# Mutating a minibinder against Williamsia glutathione transferase

The target is glutathione transferase from Williamsia.

Target sequence: MNEKVFHIAFADDWEGAQRFGEYEVSTRGKTLDDVGYIHATTEDKICQTASTVYQDAGLPLVALVIDCQALRAAGGSIAWDDHEQQAAPHAQRPRIMGPLPVDSDVVEPHTLVETSPGEWILG

Starting binder: MEIKRDNGDGYLELAPLDPIPGRYRLLLSIRSKKAVEVEGVKPRRRKGYVYYSKVIEADSLEEAIRQANEFIEEILRKAA

This is the structural model for those sequences.
Amino acid sequence: MNEKVFHIAFADDWEGAQRFGEYEVSTRGKTLDDVGYIHATTEDKICQTASTVYQDAGLPLVALVIDCQALRAAGGSIAWDDHEQQAAPHAQRPRIMGPLPVDSDVVEPHTLVETSPGEWILG
Amino acid sequence: MEIKRDNGDGYLELAPLDPIPGRYRLLLSIRSKKAVEVEGVKPRRRKGYVYYSKVIEADSLEEAIRQANEFIEEILRKAA
């Protein structure tokens, strides 16, 4: 079973990455260089993250769906912090330890649309 | 906004990293074929290029573009 992780991005940042050749935004307001990794999440936390981090921005969002095996084959890596202060395994968040390639085998963008306050779907 | 030179290029994203009214925080991406030492910026080597990222902060888009052009010209001149 292929493991997937997810990154929420402004659509314009993904567009810029496609022109430049790689994606390097860690989270809203922070770059890969600022943080040292790109923030990612699991599928069940997409809506929470969109609501708490991005809701007031008023700009189009995408969910970048990342195939972990394909990312590793392309030379990337994903860290799961097993020894941090996370309360339980389901609370852990993945960290993408480098820029994302703009390869459709590795990263597939899905429009992320707010259908009502706090409710989001992937298009 | 793409800015091309003979020895590399830069790209200034025109959507802000964090859309705050009256504040422009724009991501500037630069790549060059030769490494250049840049204060406060950690270069990354990938696929025959050296990559640099910098956040440009300004009170207007015009000023952000001016700062980005200055920074790109400095790096690419040194990478010549």
């Amino acid at each position: 079973m292929n493991e997937k992780v997810f990154h929420i991005a402004f659509a314009d940042d993904w567009e810029g990455a496609q022109r430049f050749g790689e994606y390097e935004v860690s989270t809203r307001g922070k770059t890969l260089d600022d943080v040292g990794y790109i923030h990612a999440t699991t599928e069940d936390k997409i809506c929470q993250t969109a609501s708490t981090v991005y809701q007031d921005a008023g700009l189009p969002l995408v969910a970048l769906v990342i195939d972990c095996q394909a990312l590793r084959a392309a030379g990337g890596s994903i860290a799961w912090d097993d020894h941090e202060q996370q309360a339980a395994p389901h609370a852990q968040r993945p960290r993408i330890m480098g820029p994302l390639p703009v390869d459709s085998d590795v990263v597939e963008p899905h429009t992320l649309v707010e259908t009502s306050p706090g409710e989001w779907i992937l298009g | 906004m793409e800015i091309k030179r003979d020895n590399g290029d830069g790209y200034l994203e025109l959507a802000p990293l964090d859309p705050i009214p009256g504040r422009y925080r724009l991501l500037l991406s630069i790549r060059s074929k030769k490494a250049v030492e840049v204060e406060g910026v950690k270069p990354r080597r990938r696929k025959g290029y050296v990559y640099y990222s910098k956040v440009i902060e300004a009170d207007s888009l015009e000023e952000a573009i001016r700062q980005a052009n200055e920074f790109i010209e400095e790096i690419l001149r040194k990478a010549a």

All structures and binding effects here are computer predictions, and none has been measured.

## Leu27→Asp, Arg44→Phe and Tyr51→Ser

The starting binder has no reliable pose, so its contacts are unknown. What comes of changing these three strand residues?

Result: Computed binding goes down, and the starting binder remains the current lead. There is still no dependable pose to explain why.

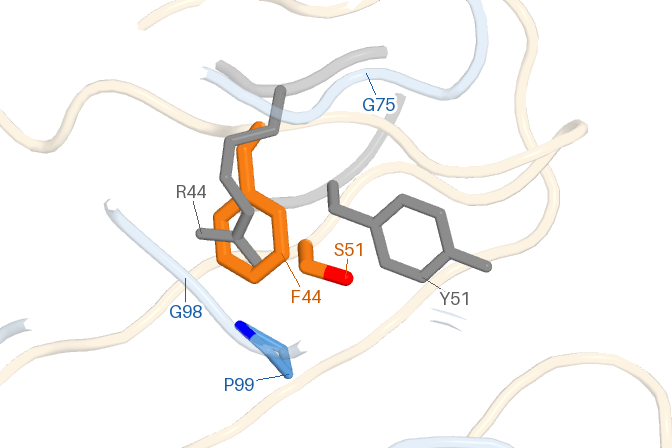
Arg44→Phe and Tyr51→Ser, overlaid near target Gly75, Gly98 and Pro99, with old side chains gray, new ones orange and target residues blue. Here and below, any dashes link polar atoms that lie close in one sampled model; the description keeps to bonds found in a majority of the models.

## Ile30→Met, Arg46→Ile and Ser53→Ala

These binder strand residues also lack known contacts. How does the design fare with nonpolar replacements?

Result: The set is predicted to be harmful and is dropped. The pose stays uncertain, leaving the cause open.

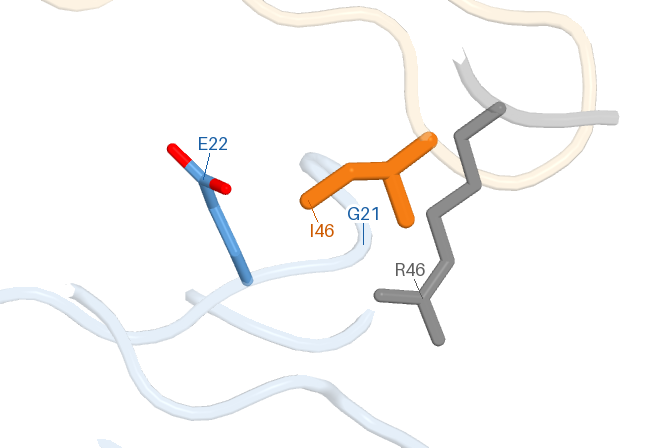
Arg46→Ile, overlaid near target Gly21 and Glu22.

## Tyr11→Phe and Tyr51→Met

What happens when two binder tyrosines, on separate strands and without established contacts, give way to less polar residues?

Result: Computed binding goes up, and this design becomes the current lead. A credible pose appears, with Phe11 against the target's Gly16 and Arg19, and Met51 against its Phe20 and Glu22. Both side chains may suit the exposed nonpolar surface there, though their contributions cannot be separated.

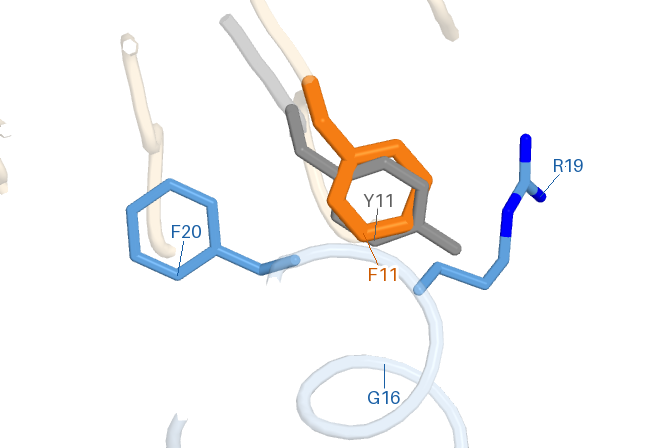
Tyr11→Phe beside target Gly16, Arg19 and Phe20.

## Arg44→Gln and Tyr52→Phe

Binder Arg44 forms salt bridges with target Glu22 and Glu24, while Tyr52 grazes target Phe20. What follows from removing a charge and a hydroxyl?

Result: Computed binding falls sharply, and both mutations are discarded. The pose becomes unreliable. Neutral glutamine cannot form those salt bridges, a plausible cause, but Phe52 may share the blame.

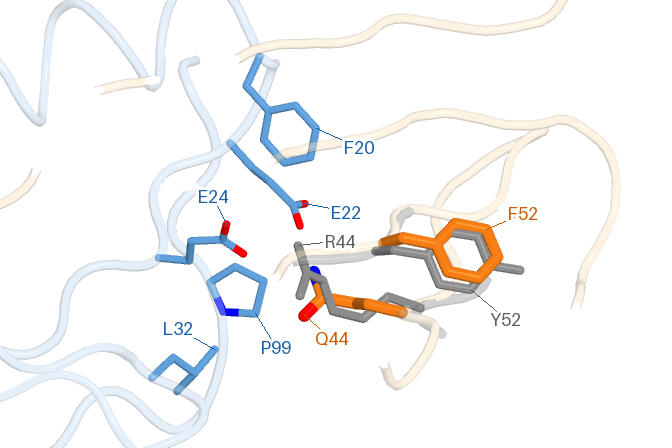
Arg44→Gln and Tyr52→Phe, overlaid near target Phe20, Glu22 and Glu24.

## Phe11→Tyr and Pro19→Asp

Binder Phe11 rests on target Gly16 and Arg19, and loop residue Pro19 on target Ala57 and Leu59. What if both become more polar?

Result: The pair is predicted to be very harmful, so the current lead stands. No convincing pose remains. Aspartate may fit poorly on a nonpolar patch, and the restored hydroxyl may also cost something.

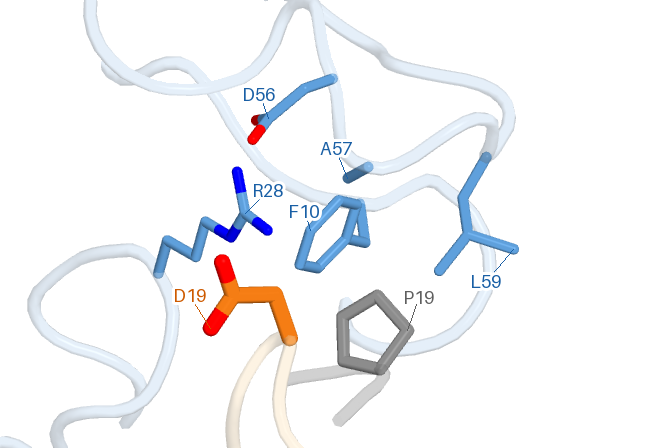
Pro19→Asp, overlaid near target Phe10, Ala57 and Leu59.

## Glu13→Asp and Arg25→Lys

Binder Glu13 skims target Asp12 and Gly16. Arg25 hydrogen-bonds to the target's Gly29 backbone and pairs with its Asp34. How do shorter side chains of the same charge compare?

Result: Computed binding rises greatly, giving a new current lead. Asp13 lies against target Gly16 and Phe20, while Lys25 keeps only the backbone bond. Binder Ala15 and Pro16 now reach target Asp13, and Leu17 reaches target Thr31, although some contacts vanish, including Arg44's bridge to target Glu22. The shorter residues may let the strands settle more snugly.

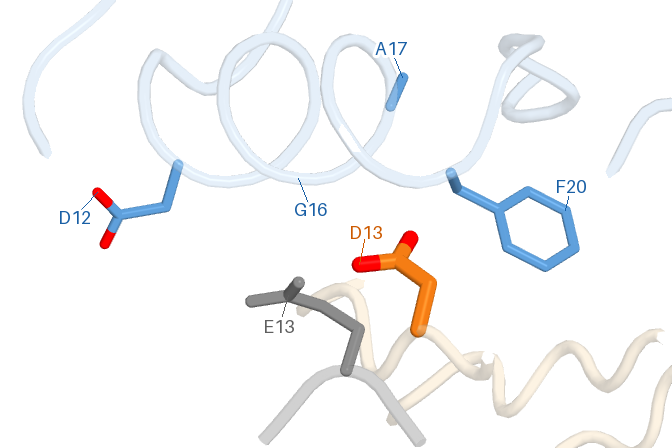
Glu13→Asp beside target Asp12, Gly16, Ala17 and Phe20.

## Leu17→Ile, Pro21→Leu and Leu27→Arg

Binder Leu17 touches target Val25, Gly29 and Thr31, with a backbone hydrogen bond to Gly29. Leu27 also touches Thr31, and Pro21 has no lasting partner. What do these three mutations do?

Result: Together they are predicted to be helpful and join the current lead. The pose shifts. Arg27 bridges target Asp13 and Glu24 while lying across Gly16, Ala17 and Phe20. Ile17 keeps its predecessor's contacts except Thr31, and Leu21 stays unengaged. Binder Lys4 and Asp6 gain salt bridges to target Glu15 and Arg19. Better charge matching probably contributes, though no mutation is tested alone.

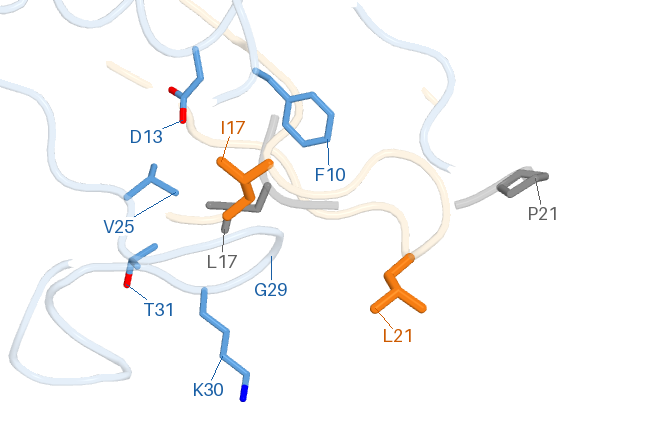
Leu17→Ile and Pro21→Leu, with target Val25, Gly29 and Thr31.

## Arg46→His and Tyr49→Glu

Binder Arg46 pairs with target Glu22, and Tyr49 makes no steady contact. What is the effect of shifting these strands toward negative charge?

Result: Computed binding drops steeply, and the design is set aside. Its pose is uncertain. Added negative charge may be unwelcome on this acidic face, but the two effects are entangled.

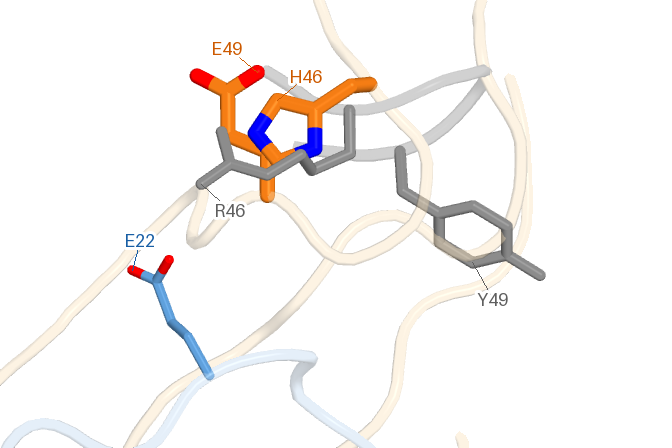
Arg46→His and Tyr49→Glu, overlaid near target Glu22.

## Asp6→Asn and Arg27→Asn

Binder Asp6 pairs with target Arg19. Arg27 bridges target Asp13 and Glu24 and covers Gly16, Ala17 and Phe20. What if both become neutral?

Result: This is predicted to be very harmful, and the current lead is unchanged. The model cannot place the binder reliably. Asparagine forms no salt bridges and lacks arginine's reach, which likely explains the loss.

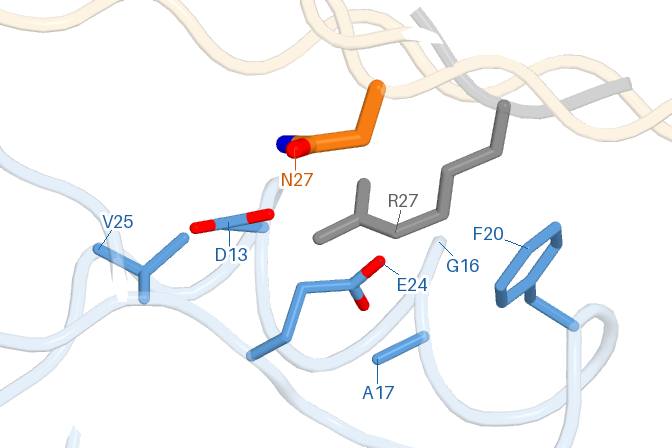
Arg27→Asn, overlaid near target Asp13, Phe20 and Glu24.

## Ile20→Ser, Ile30→Val and Arg46→His

Binder Ile20, in a loop, leans on target Asp56. Ile30 has no regular partner, and Arg46 pairs with target Glu22. How do smaller residues fare?

Result: Computed binding goes far down, and none is kept. No trustworthy pose emerges. Serine may offer too little packing surface, but three simultaneous changes obscure the cause.

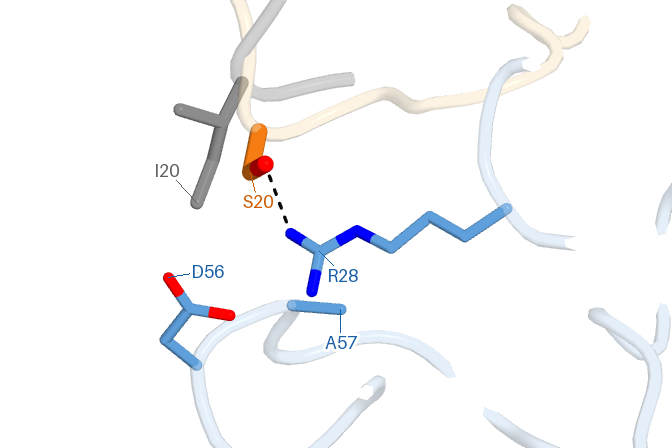
Ile20→Ser near target Arg28, Asp56 and Ala57.

## Ala15→Arg and Arg27→Lys

Binder Ala15 sits against target Asp12 and Asp13, and Arg27 spans target Asp13 and Glu24. What does one added positive charge and one exchanged for another do?

Result: The combination is predicted to be strongly harmful and is rejected. The pose is no longer dependable. Arginine may be too bulky at position 15 despite the nearby acids, and lysine may not manage both bridges.

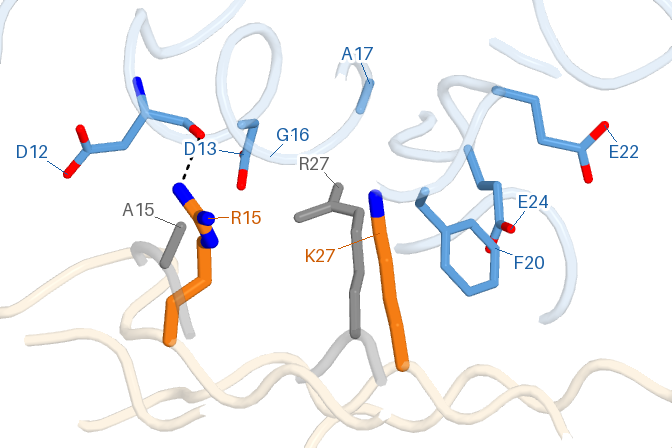
Arg27→Lys and Ala15→Arg near target Asp12, Asp13 and Glu24.

## Asp18→Asn and Pro19→Val

Binder Asp18 forms a salt bridge with target Arg28, and Pro19 nestles against target Phe10 and Leu59. What happens when these neighbors change?

Result: A large fall in computed binding leaves the current lead in place. The pose is unresolved. Losing the charge pair could matter, as could losing proline's constraint on the loop.

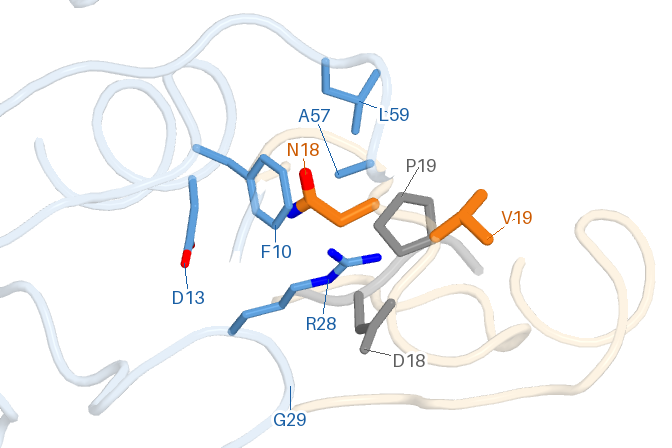
Asp18→Asn and Pro19→Val, overlaid near target Phe10, Arg28 and Leu59.

## Ser29→Gly and Arg46→His

Binder Ser29 has no persistent contact, while Arg46 pairs with target Glu22. How does this combination compare?

Result: Computed binding goes up, and the current lead takes both mutations. Binder Gly29 makes no steady contact, and His46 only brushes target Arg19, Phe20 and Gly21. Elsewhere, binder Ile17 and Arg27 gain packing and a backbone hydrogen bond, respectively, with target Asp13. Binder Arg23 bonds to the target's Gly29 backbone, while Pro19 leaves target Phe10.

The gain may be indirect. Arg46's salt bridge appears dispensable here, so the earlier His46 designs may have suffered from their other mutations.

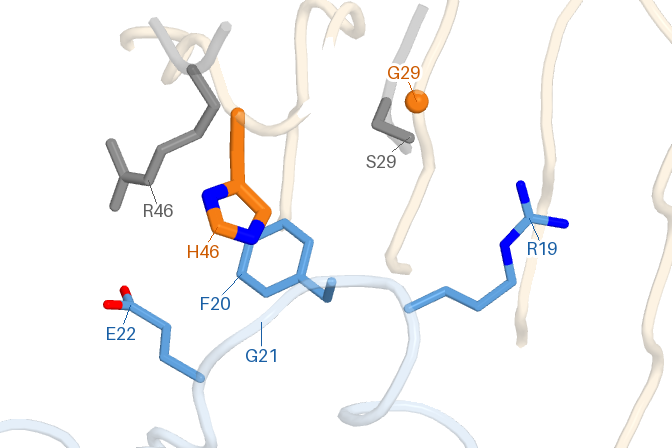
Arg46→His and Ser29→Gly, with target Arg19, Phe20, Gly21 and Glu22.

## Lys25→Trp and Tyr52→Phe

Binder Lys25 now pairs with target Glu24, and Tyr52 lightly touches target Phe20. What comes of two nonpolar aromatic replacements?

Result: They are predicted to be very harmful and are not carried forward. Trp25 contacts target Glu24 and Thr31 without a salt bridge, and binder Ala15, Ile17 and Arg23 each lose a contact. The lost charge and added bulk are likely causes. Phe52 still grazes Phe20, but cannot be cleared, having featured in an earlier large drop.

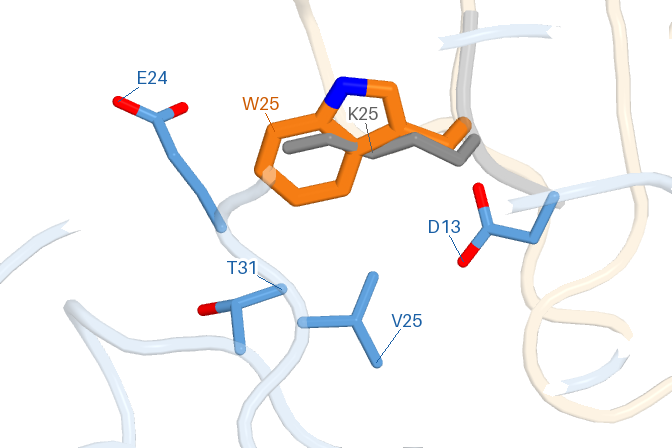
Lys25→Trp beside target Glu24, Val25 and Thr31.

## Met1→Ile and Arg27→Lys

Binder Met1 just reaches target Asp12 and Leu59. Arg27 bridges target Asp13 and Glu24, bonds to the Asp13 backbone and covers Gly16, Ala17 and Phe20. What do these conservative swaps do?

Result: Computed binding plunges, and the current lead holds. Ile1 grazes only Asp12. Lys27 keeps the packing but loses both salt bridges and the hydrogen bond. Both Lys27 designs fare badly, suggesting that arginine's broad guanidinium group matters beyond its charge.

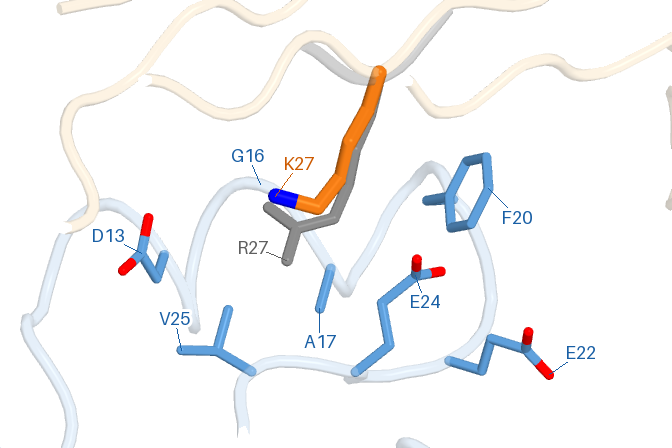
Arg27→Lys beside target Asp13, Phe20 and Glu24.

## Glu2→Asn and Met51→Gln

Binder Glu2 touches target Asp12 and lies near the like-charged Glu15, while Met51 rests on target Phe20. How do neutral amides compare?

Result: The pair is predicted to be harmless but brings no clear gain, so it is not adopted. Asn2 hydrogen-bonds with target Asp12. Gln51 keeps the Phe20 contact and bonds to the target backbone at Arg19 and Phe20, while binder Arg44 loses its Phe20 packing. The new bonds may merely replace bonds to water.

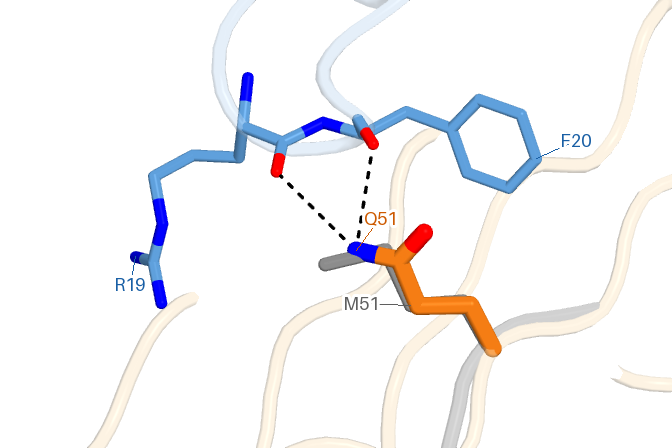
Met51→Gln beside target Arg19 and Phe20.

## The best design

The design that introduced Ser29→Gly and Arg46→His is best overall, with a confident pose and far better computed binding than the start. It also carries Tyr11→Phe, Glu13→Asp, Leu17→Ile, Pro21→Leu, Arg25→Lys, Leu27→Arg and Tyr51→Met.

Final binder: MEIKRDNGDGFLDLAPIDPILGRYKLRLGIRSKKAVEVEGVKPRRHKGYVMYSKVIEADSLEEAIRQANEFIEEILRKAA

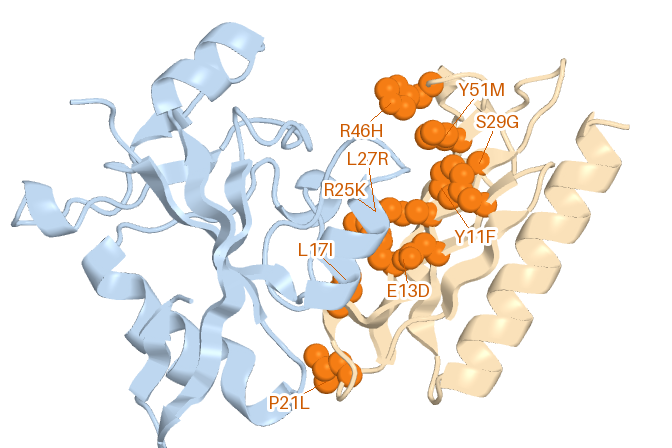
The final complex, with the target pale blue, the binder pale orange and side chains that differ from the start as orange spheres.

## What does this target want from a binder?

The predictions favor strands that bring positive side chains to the target's acids. Binder Arg27 is central, joining target Asp13 and Glu24. Binder Lys25, Arg44, Arg23 and Lys4 meet target Glu24, Glu22, Asp34 and Glu15, respectively. In return, binder Asp6 and Asp18 pair with the target's Arg19 and Arg28.

They also favor close packing: binder Phe11 on target Arg19, compact Asp13 and Ala15 against the target helix, Ile17 on target Val25 and Gly29, and Pro19 and Ile20 along target Asp56, Ala57 and Leu59. Binder position 51 covers target Phe20 and appears to accept methionine or glutamine.

Since mutations always came in groups, the warnings are inferences. The predictions argue against replacing binder Arg27, even with lysine, or Pro19. They also disfavor neutralizing Asp6, Asp18 or Arg44, putting bulky residues at positions 15 or 25, shrinking Ile20, and placing an acid at position 49.